Ribonuclease P protein component from Alistipes: minibinder trials

Target, the ribonuclease P protein component (possibly one domain of it): MSQIEPATLPKSERLHSLAAVRRLFTDGDSGFVYPFRYNVFIESSTSPSVEVLFSVPKRNHKRANKRNLLRRRTKEAYRLNKSTLSAAAQAKGVSVDISFVYSTKEVLPYKTIANAVSKILAEIALRA
Starting binder, a 67-residue minibinder: NNLSEEERRRREEAEKDMRFLISLAADFMDSEEEYQRIASAAIEAVNSPDPEAELERVNQELLKSMQ

The structures and binding outcomes here are all computed, not measured, and any of them may be wrong. The site centres on a target helix presenting Leu18, Val21, Arg22, Phe25 and Thr26. Beside it lie the loop residues His16 and Ser17, a strand with Leu53 and Ser55, and a basic patch that includes Lys58, Arg59, Arg67 and Arg71. The starting binder lays two helices here. On helix 1, Glu13 and Asp17 form salt bridges with target Arg22, Phe20 sits against the greasy face of the target helix, and Phe28 reaches target Pro57 and Val101. On helix 3, Glu56, Asn59 and Gln60 hydrogen-bond to the target backbone at Leu18 and His16, while Leu63 nestles against His16, Val21 and Leu53. Each trial below edits the working design, meaning the best so far.

Trial 1 is a single edit on helix 1. Upon Leu24→Met, the complex with the target is predicted to form more readily, and the edit is carried forward. The old Leu24 makes only slight contact with target Val21, whereas Met24 rests against target Phe25. The likely reason is that the longer, flexible Met side chain reaches an aromatic neighbour that Leu does not.

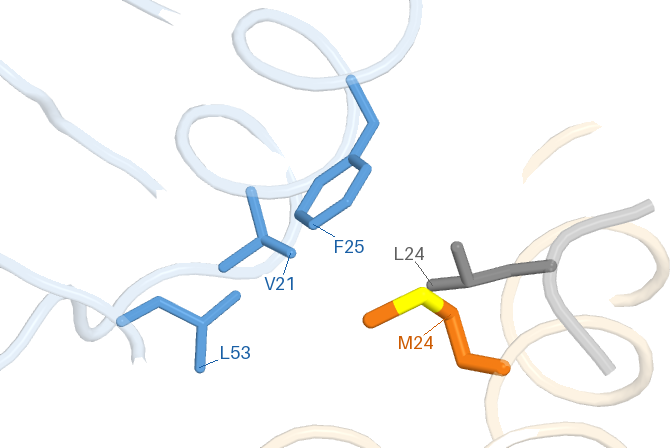
Close-up of Leu24→Met, with the old side chain in gray, the new one in orange and target residues Val21, Phe25 and Leu53 in blue. Throughout, dashed lines are the polar contacts of just the one model drawn; some don't hold up in repeat predictions, and the text doesn't count them.

Trial 2 pairs a helix 1 edit with a helix 3 edit. Tried Ala26→Ser + Leu55→Tyr; binding to the target drops sharply, per model, and the working design stays as it was. Ala26 has no steady target contact beforehand, and Leu55 only grazes target Leu18. The variant's pose is too uncertain to show what either new residue does. Tyr is much bulkier than Leu and may not fit at the edge of the interface, but the pair cannot be separated.

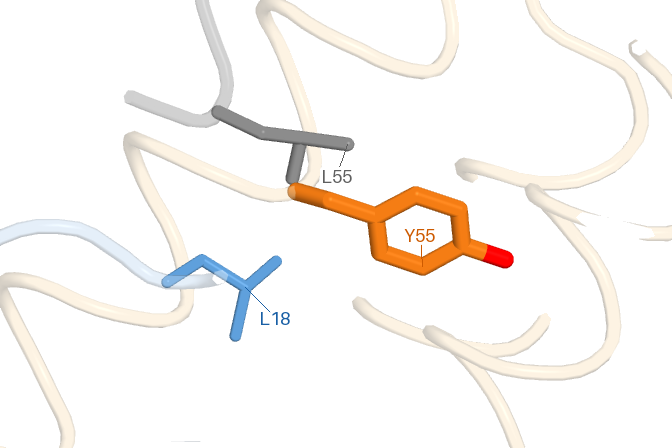
Close-up of Leu55→Tyr near target Leu18.

Trial 3 turns to the lower part of helix 3. Leu63→Phe leaves a weaker binder, by prediction, and is not kept. Leu63 touches target His16, Val21 and Leu53; Phe63 keeps Val21 and Leu53 but loses His16. The larger, rigid ring probably suits this pocket less well than the compact Leu.

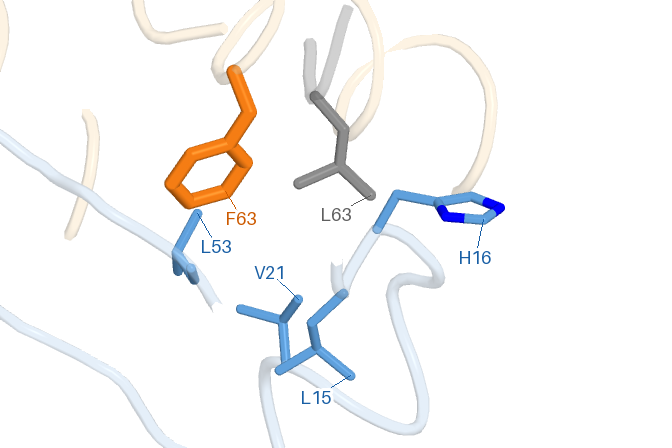
Close-up of Leu63→Phe with target residues Leu15, His16, Val21 and Leu53.

Trial 4 edits a polar position on helix 3. In the Asn59→His variant, recognition of the target is predicted to be far poorer than in the working design, which stands. Asn59 hydrogen-bonds through its side chain to the backbone of target His16 and also lies against target Leu18. The model gives no dependable placement for His59. His is polar too, so its bulkier ring is a plausible culprit.

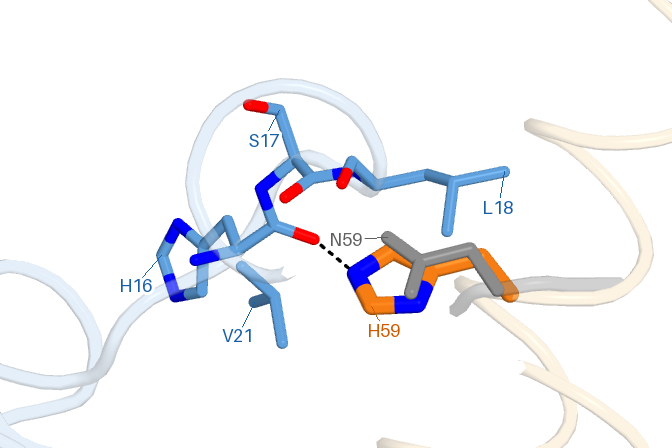
Close-up of Asn59→His with target residues His16, Ser17, Leu18 and Val21.

Trial 5 edits the large aromatic residue of helix 1. Upon Phe20→Leu, the complex is predicted to form less readily, and the edit is dropped. Phe20 covers target Leu18, Val21, Arg22 and Phe25; Leu20 keeps all but Leu18. Binder residues Lys16, Met24 and Phe28 also lose contacts, with target Arg22, Phe25 and Pro57 respectively. The smaller side chain likely leaves this greasy surface less well covered.

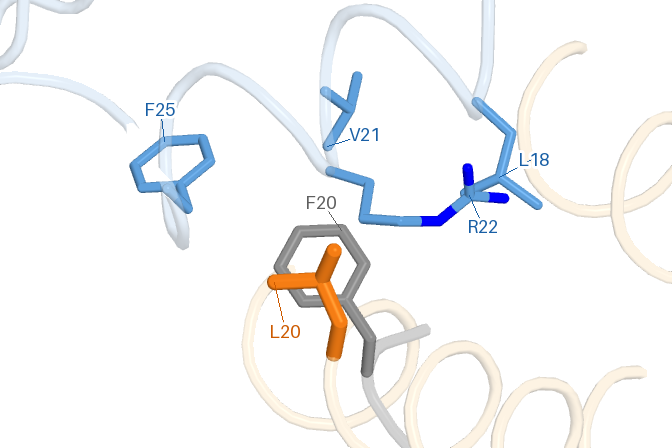
Close-up of Phe20→Leu with target residues Leu18, Val21, Arg22 and Phe25.

Trial 6 combines two edits on helix 1. Tried Glu5→Pro + Asp17→Asn; binding to the target rises, per model, and both edits are carried forward. Residue 5 has no steady target contact before or after. Asn17 keeps the contact with target Leu18 but exchanges Asp17's salt bridge with target Arg22 for a hydrogen bond. Losing a salt bridge would not by itself suggest a gain, so the contacts leave this result unexplained, and neither edit can be credited alone.

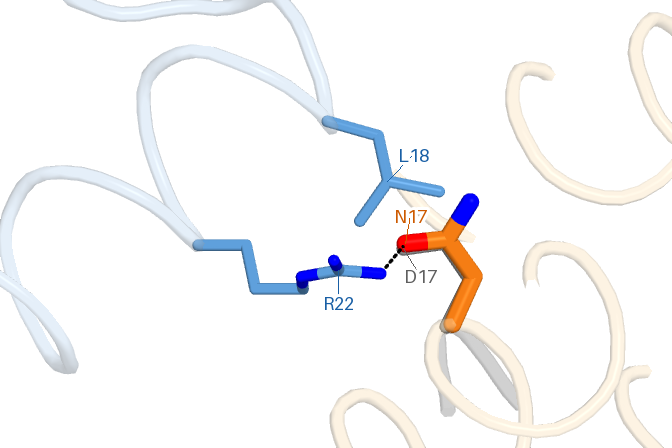
Close-up of Asp17→Asn with target residues Leu18 and Arg22.

Trial 7 edits the far end of helix 1. Ala26→Leu + Phe28→Ser leaves a much weaker binder, by prediction, so the working design is unchanged. Ala26 brushes target Lys58 and Leu26 has no steady contact. Phe28 lies against target Ser55, and Ser28 loses that contact, though Met24 gains one with target Val21. Replacing a large aromatic side chain with a small polar one probably costs buried surface, but the edit at 26 may contribute.

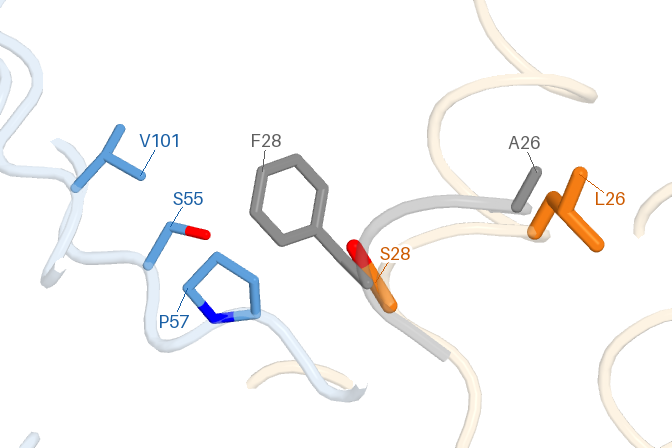
Close-up of Phe28→Ser and Ala26→Leu with target residues Ser55, Pro57 and Val101.

Trial 8 edits both binding helices. In the Asn17→Met + Glu56→Asn variant, recognition of the target is predicted to be far poorer than in the working design, and neither edit is kept. Asn17 touches target Leu18 and hydrogen-bonds to target Arg22, while Glu56 hydrogen-bonds to the backbone of target Leu18. No trustworthy pose emerges for the variant. Met cannot replace Asn's polar link to Arg22, which may be part of the cost.

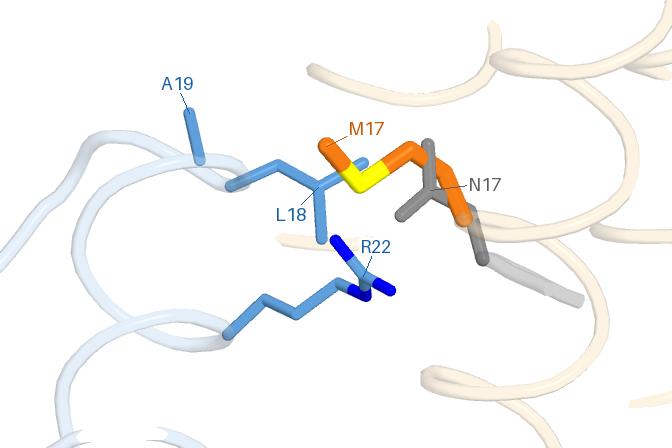
Close-up of Asn17→Met with target residues Leu18, Ala19 and Arg22.

Trial 9 makes two edits on helix 1. Upon Glu13→Gln + Leu21→Arg, the complex is predicted to form far less readily, and the working design stands. Glu13 has a salt bridge with target Arg22, and Leu21 sits on target Leu18. The new contacts cannot be read with confidence. Both edits make the binder more positive close to a target arginine, which is probably unfavourable.

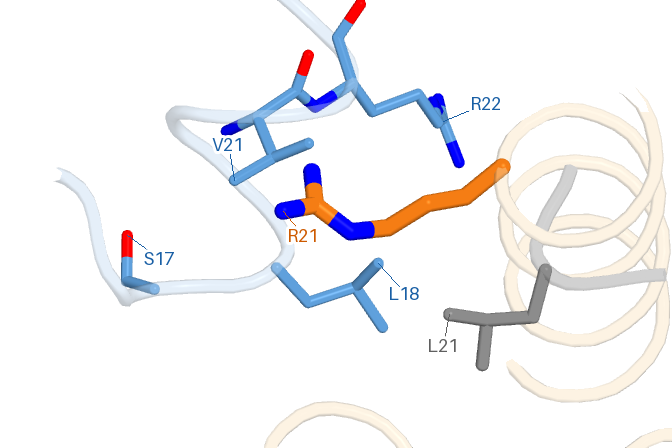
Close-up of Leu21→Arg, laid onto the earlier design's pose, with target residues Ser17, Leu18, Val21 and Arg22.

Trial 10 edits position 17 by itself. Tried Asn17→Tyr; binding to the target drops sharply, per model, and Asn17 stays. Asn17 has the same contacts with target Leu18 and Arg22 as before, but Tyr17 has no reliable pose. Tyr keeps some polarity, so its much greater size is the likelier problem.

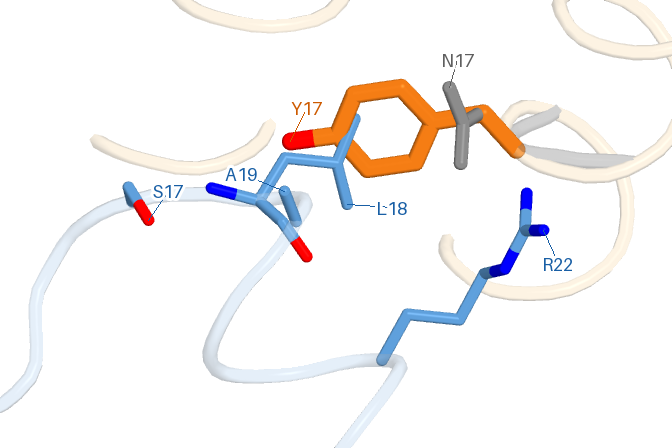
Close-up of Asn17→Tyr, laid onto the earlier design's pose, with target residues Ser17, Leu18, Ala19 and Arg22.

Trial 11 again edits helix 1 twice. Lys16→Asp + Met24→Val leaves a much weaker binder, by prediction, and is set aside. Lys16 barely meets target Arg22, while Asp16 forms a salt bridge with it, and the backbone of Gln67 gains a hydrogen bond to target Arg71. Against that, Val24 loses Met24's contact with target Phe25. The shorter Val probably cannot reach it, though this may not account for so large a drop.

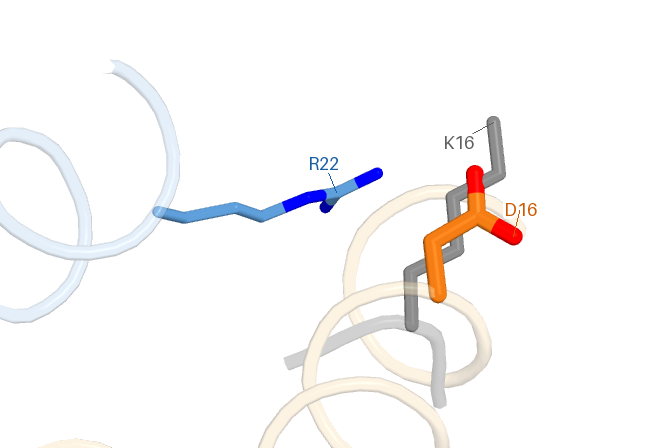
Close-up of Lys16→Asp with target residue Arg22.

Trial 12 edits helix 1 and the loop after it. In the Ser23→Arg + Asp30→Gly variant, recognition of the target is predicted to improve over the working design, and both edits are carried forward. Arg23, where Ser23 had no steady contact, now just meets target Thr26. Asp30 gives up a salt bridge with target Arg67, while Gly30 offers a backbone hydrogen bond to target Lys62. Ala26 and Phe28 gain backbone hydrogen bonds to target Arg59 and Lys58, and Ser65 gains a hydrogen bond to Lys58. These new links may outweigh the lost salt bridge, but the two edits' shares are unknown.

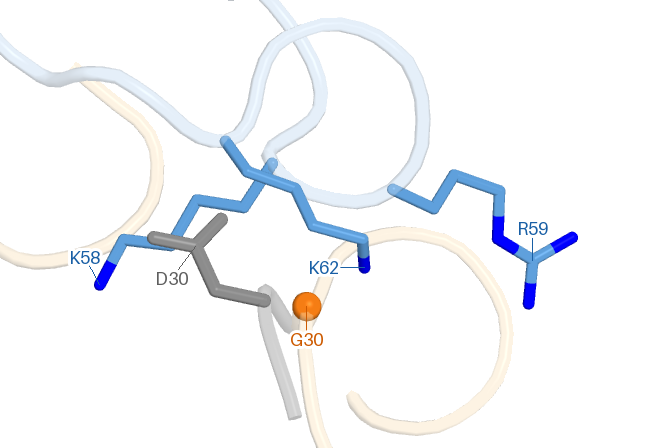
Close-up of Asp30→Gly, with the old binder laid onto the new pose, and target residues Lys58, Arg59 and Lys62.

Trial 13 edits two neighbours on helix 1. Upon Lys16→Glu + Asn17→Leu, the complex is predicted to form far less readily, and neither edit is kept. Glu16 gains a salt bridge with target Arg22, but Glu13 loses its own. Leu17 still touches target Leu18 and Arg22 without Asn17's hydrogen bond to Arg22. A greasy side chain cannot supply that polar link, which may explain part of the loss.

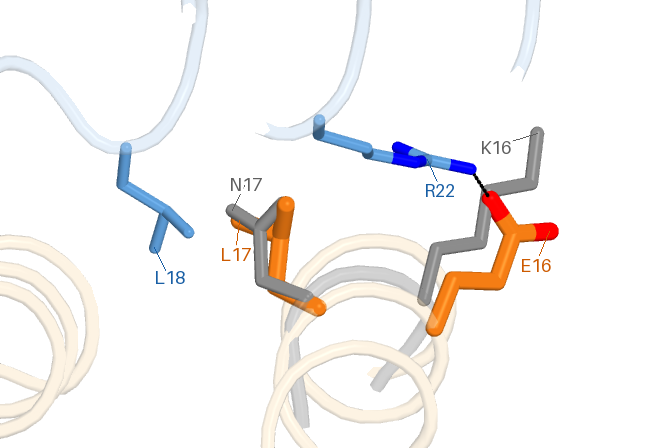
Close-up of Asn17→Leu and Lys16→Glu with target residues Leu18 and Arg22.

Trial 14 edits the end of helix 1 and the adjoining loop. Tried Asp27→Glu + Met29→Ala; binding to the target rises, per model, and both edits are carried forward. Residue 27 keeps its backbone hydrogen bond to target Arg59, while Ala29 gives up Met29's faint touch on target Lys58 and Arg59. Elsewhere, Met66 gains a backbone link to target Val56, but Ala26 loses its bond to Arg59, and Phe28 loses its contact with Ser55 and its backbone bond to Lys58. This mixed picture does not explain the gain.

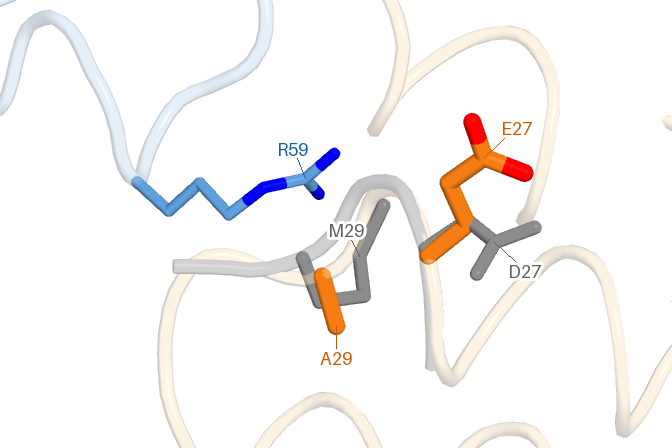
Close-up of Asp27→Glu and Met29→Ala with target residue Arg59.

Trial 15 edits helix 2 and helix 3. Val46→Ala + Asn59→Met leaves a much weaker binder, by prediction, and the working design stands. Residue 46 has no steady target contact either way. Met59 touches target Leu18 and Val21, but Asn59's hydrogen bond to the backbone of target His16 is gone. Extra greasy contact probably does not repay that lost polar link.

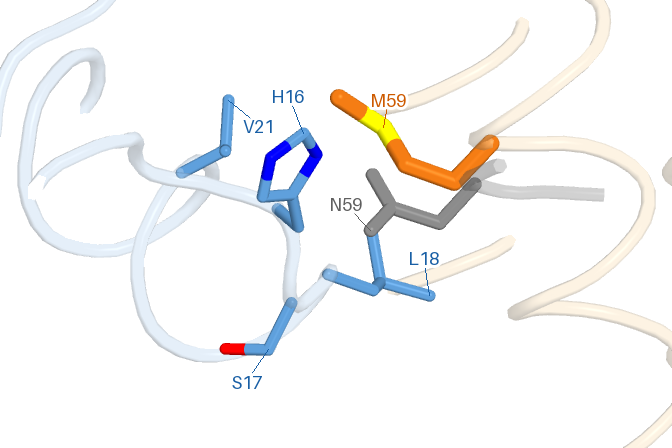
Close-up of Asn59→Met with target residues His16, Ser17, Leu18 and Val21.

Trial 16 edits helix 3 twice. In the Leu55→Phe + Leu63→Glu variant, recognition of the target is predicted to be far poorer than in the working design, which is kept. Leu55 lightly touches target Leu18, and Leu63 sits against target His16 and Leu53. The variant has no dependable pose. Placing a charged Glu in Leu63's greasy setting is probably costly, though Phe55 could also matter.

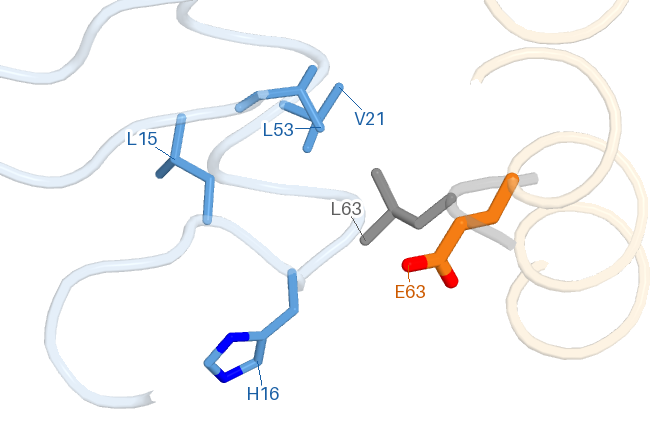
Close-up of Leu63→Glu with target residues Leu15, His16, Val21 and Leu53.

The overall best is therefore the design from trial 14, which carries Glu5→Pro, Asp17→Asn, Ser23→Arg, Leu24→Met, Asp27→Glu, Met29→Ala and Asp30→Gly. It is predicted to bind far better than the starting binder, with a confidently modelled interface.

Final binder: NNLSPEERRRREEAEKNMRFLIRMAAEFAGSEEEYQRIASAAIEAVNSPDPEAELERVNQELLKSMQ

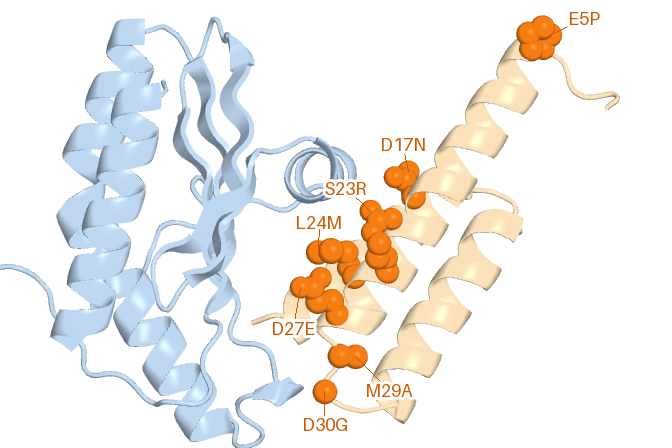
The whole final complex, with the target in pale blue, the binder in pale orange and the side chains that differ from the start as orange spheres.

What this target wants, as far as the predictions go, is a greasy strip flanked by well-placed polar groups. On binder helix 1, they favor a large aromatic at 20, where Phe outdoes Leu, and a long, flexible Met at 24 over Leu. Phe28 also looks worth keeping, though its replacement by Ser was tested only alongside another edit. Near target Arg22, Asn suits position 17: Tyr fails there alone, and Met and Leu fail in pairs. Glu13 supplies the negative partner for Arg22, and Leu21 covers target Leu18, but they were tested only together. Adding an acid at 16 accompanies large losses despite a new salt bridge, always with a second edit present, so more charge pairing is no guarantee of a gain.

On binder helix 3, the predictions favor Asn at 59, whose side chain bonds to the backbone of target His16; neither His nor Met serves as well, though Met came with another edit. Position 63 calls for a compact greasy residue, with Leu preferred over Phe, and probably over Glu. Leu55 is best left alone, since both aromatic replacements came with steep drops, each in a pair. Glu56 and Gln60 also bond to the target backbone; Glu56 was changed only in a pair and Gln60 never, so keeping them is the cautious choice. Above all, the predictions advise against bulk at 17, lost polar links at 59 and added positive charge beside target Arg22, the last resting on one paired trial.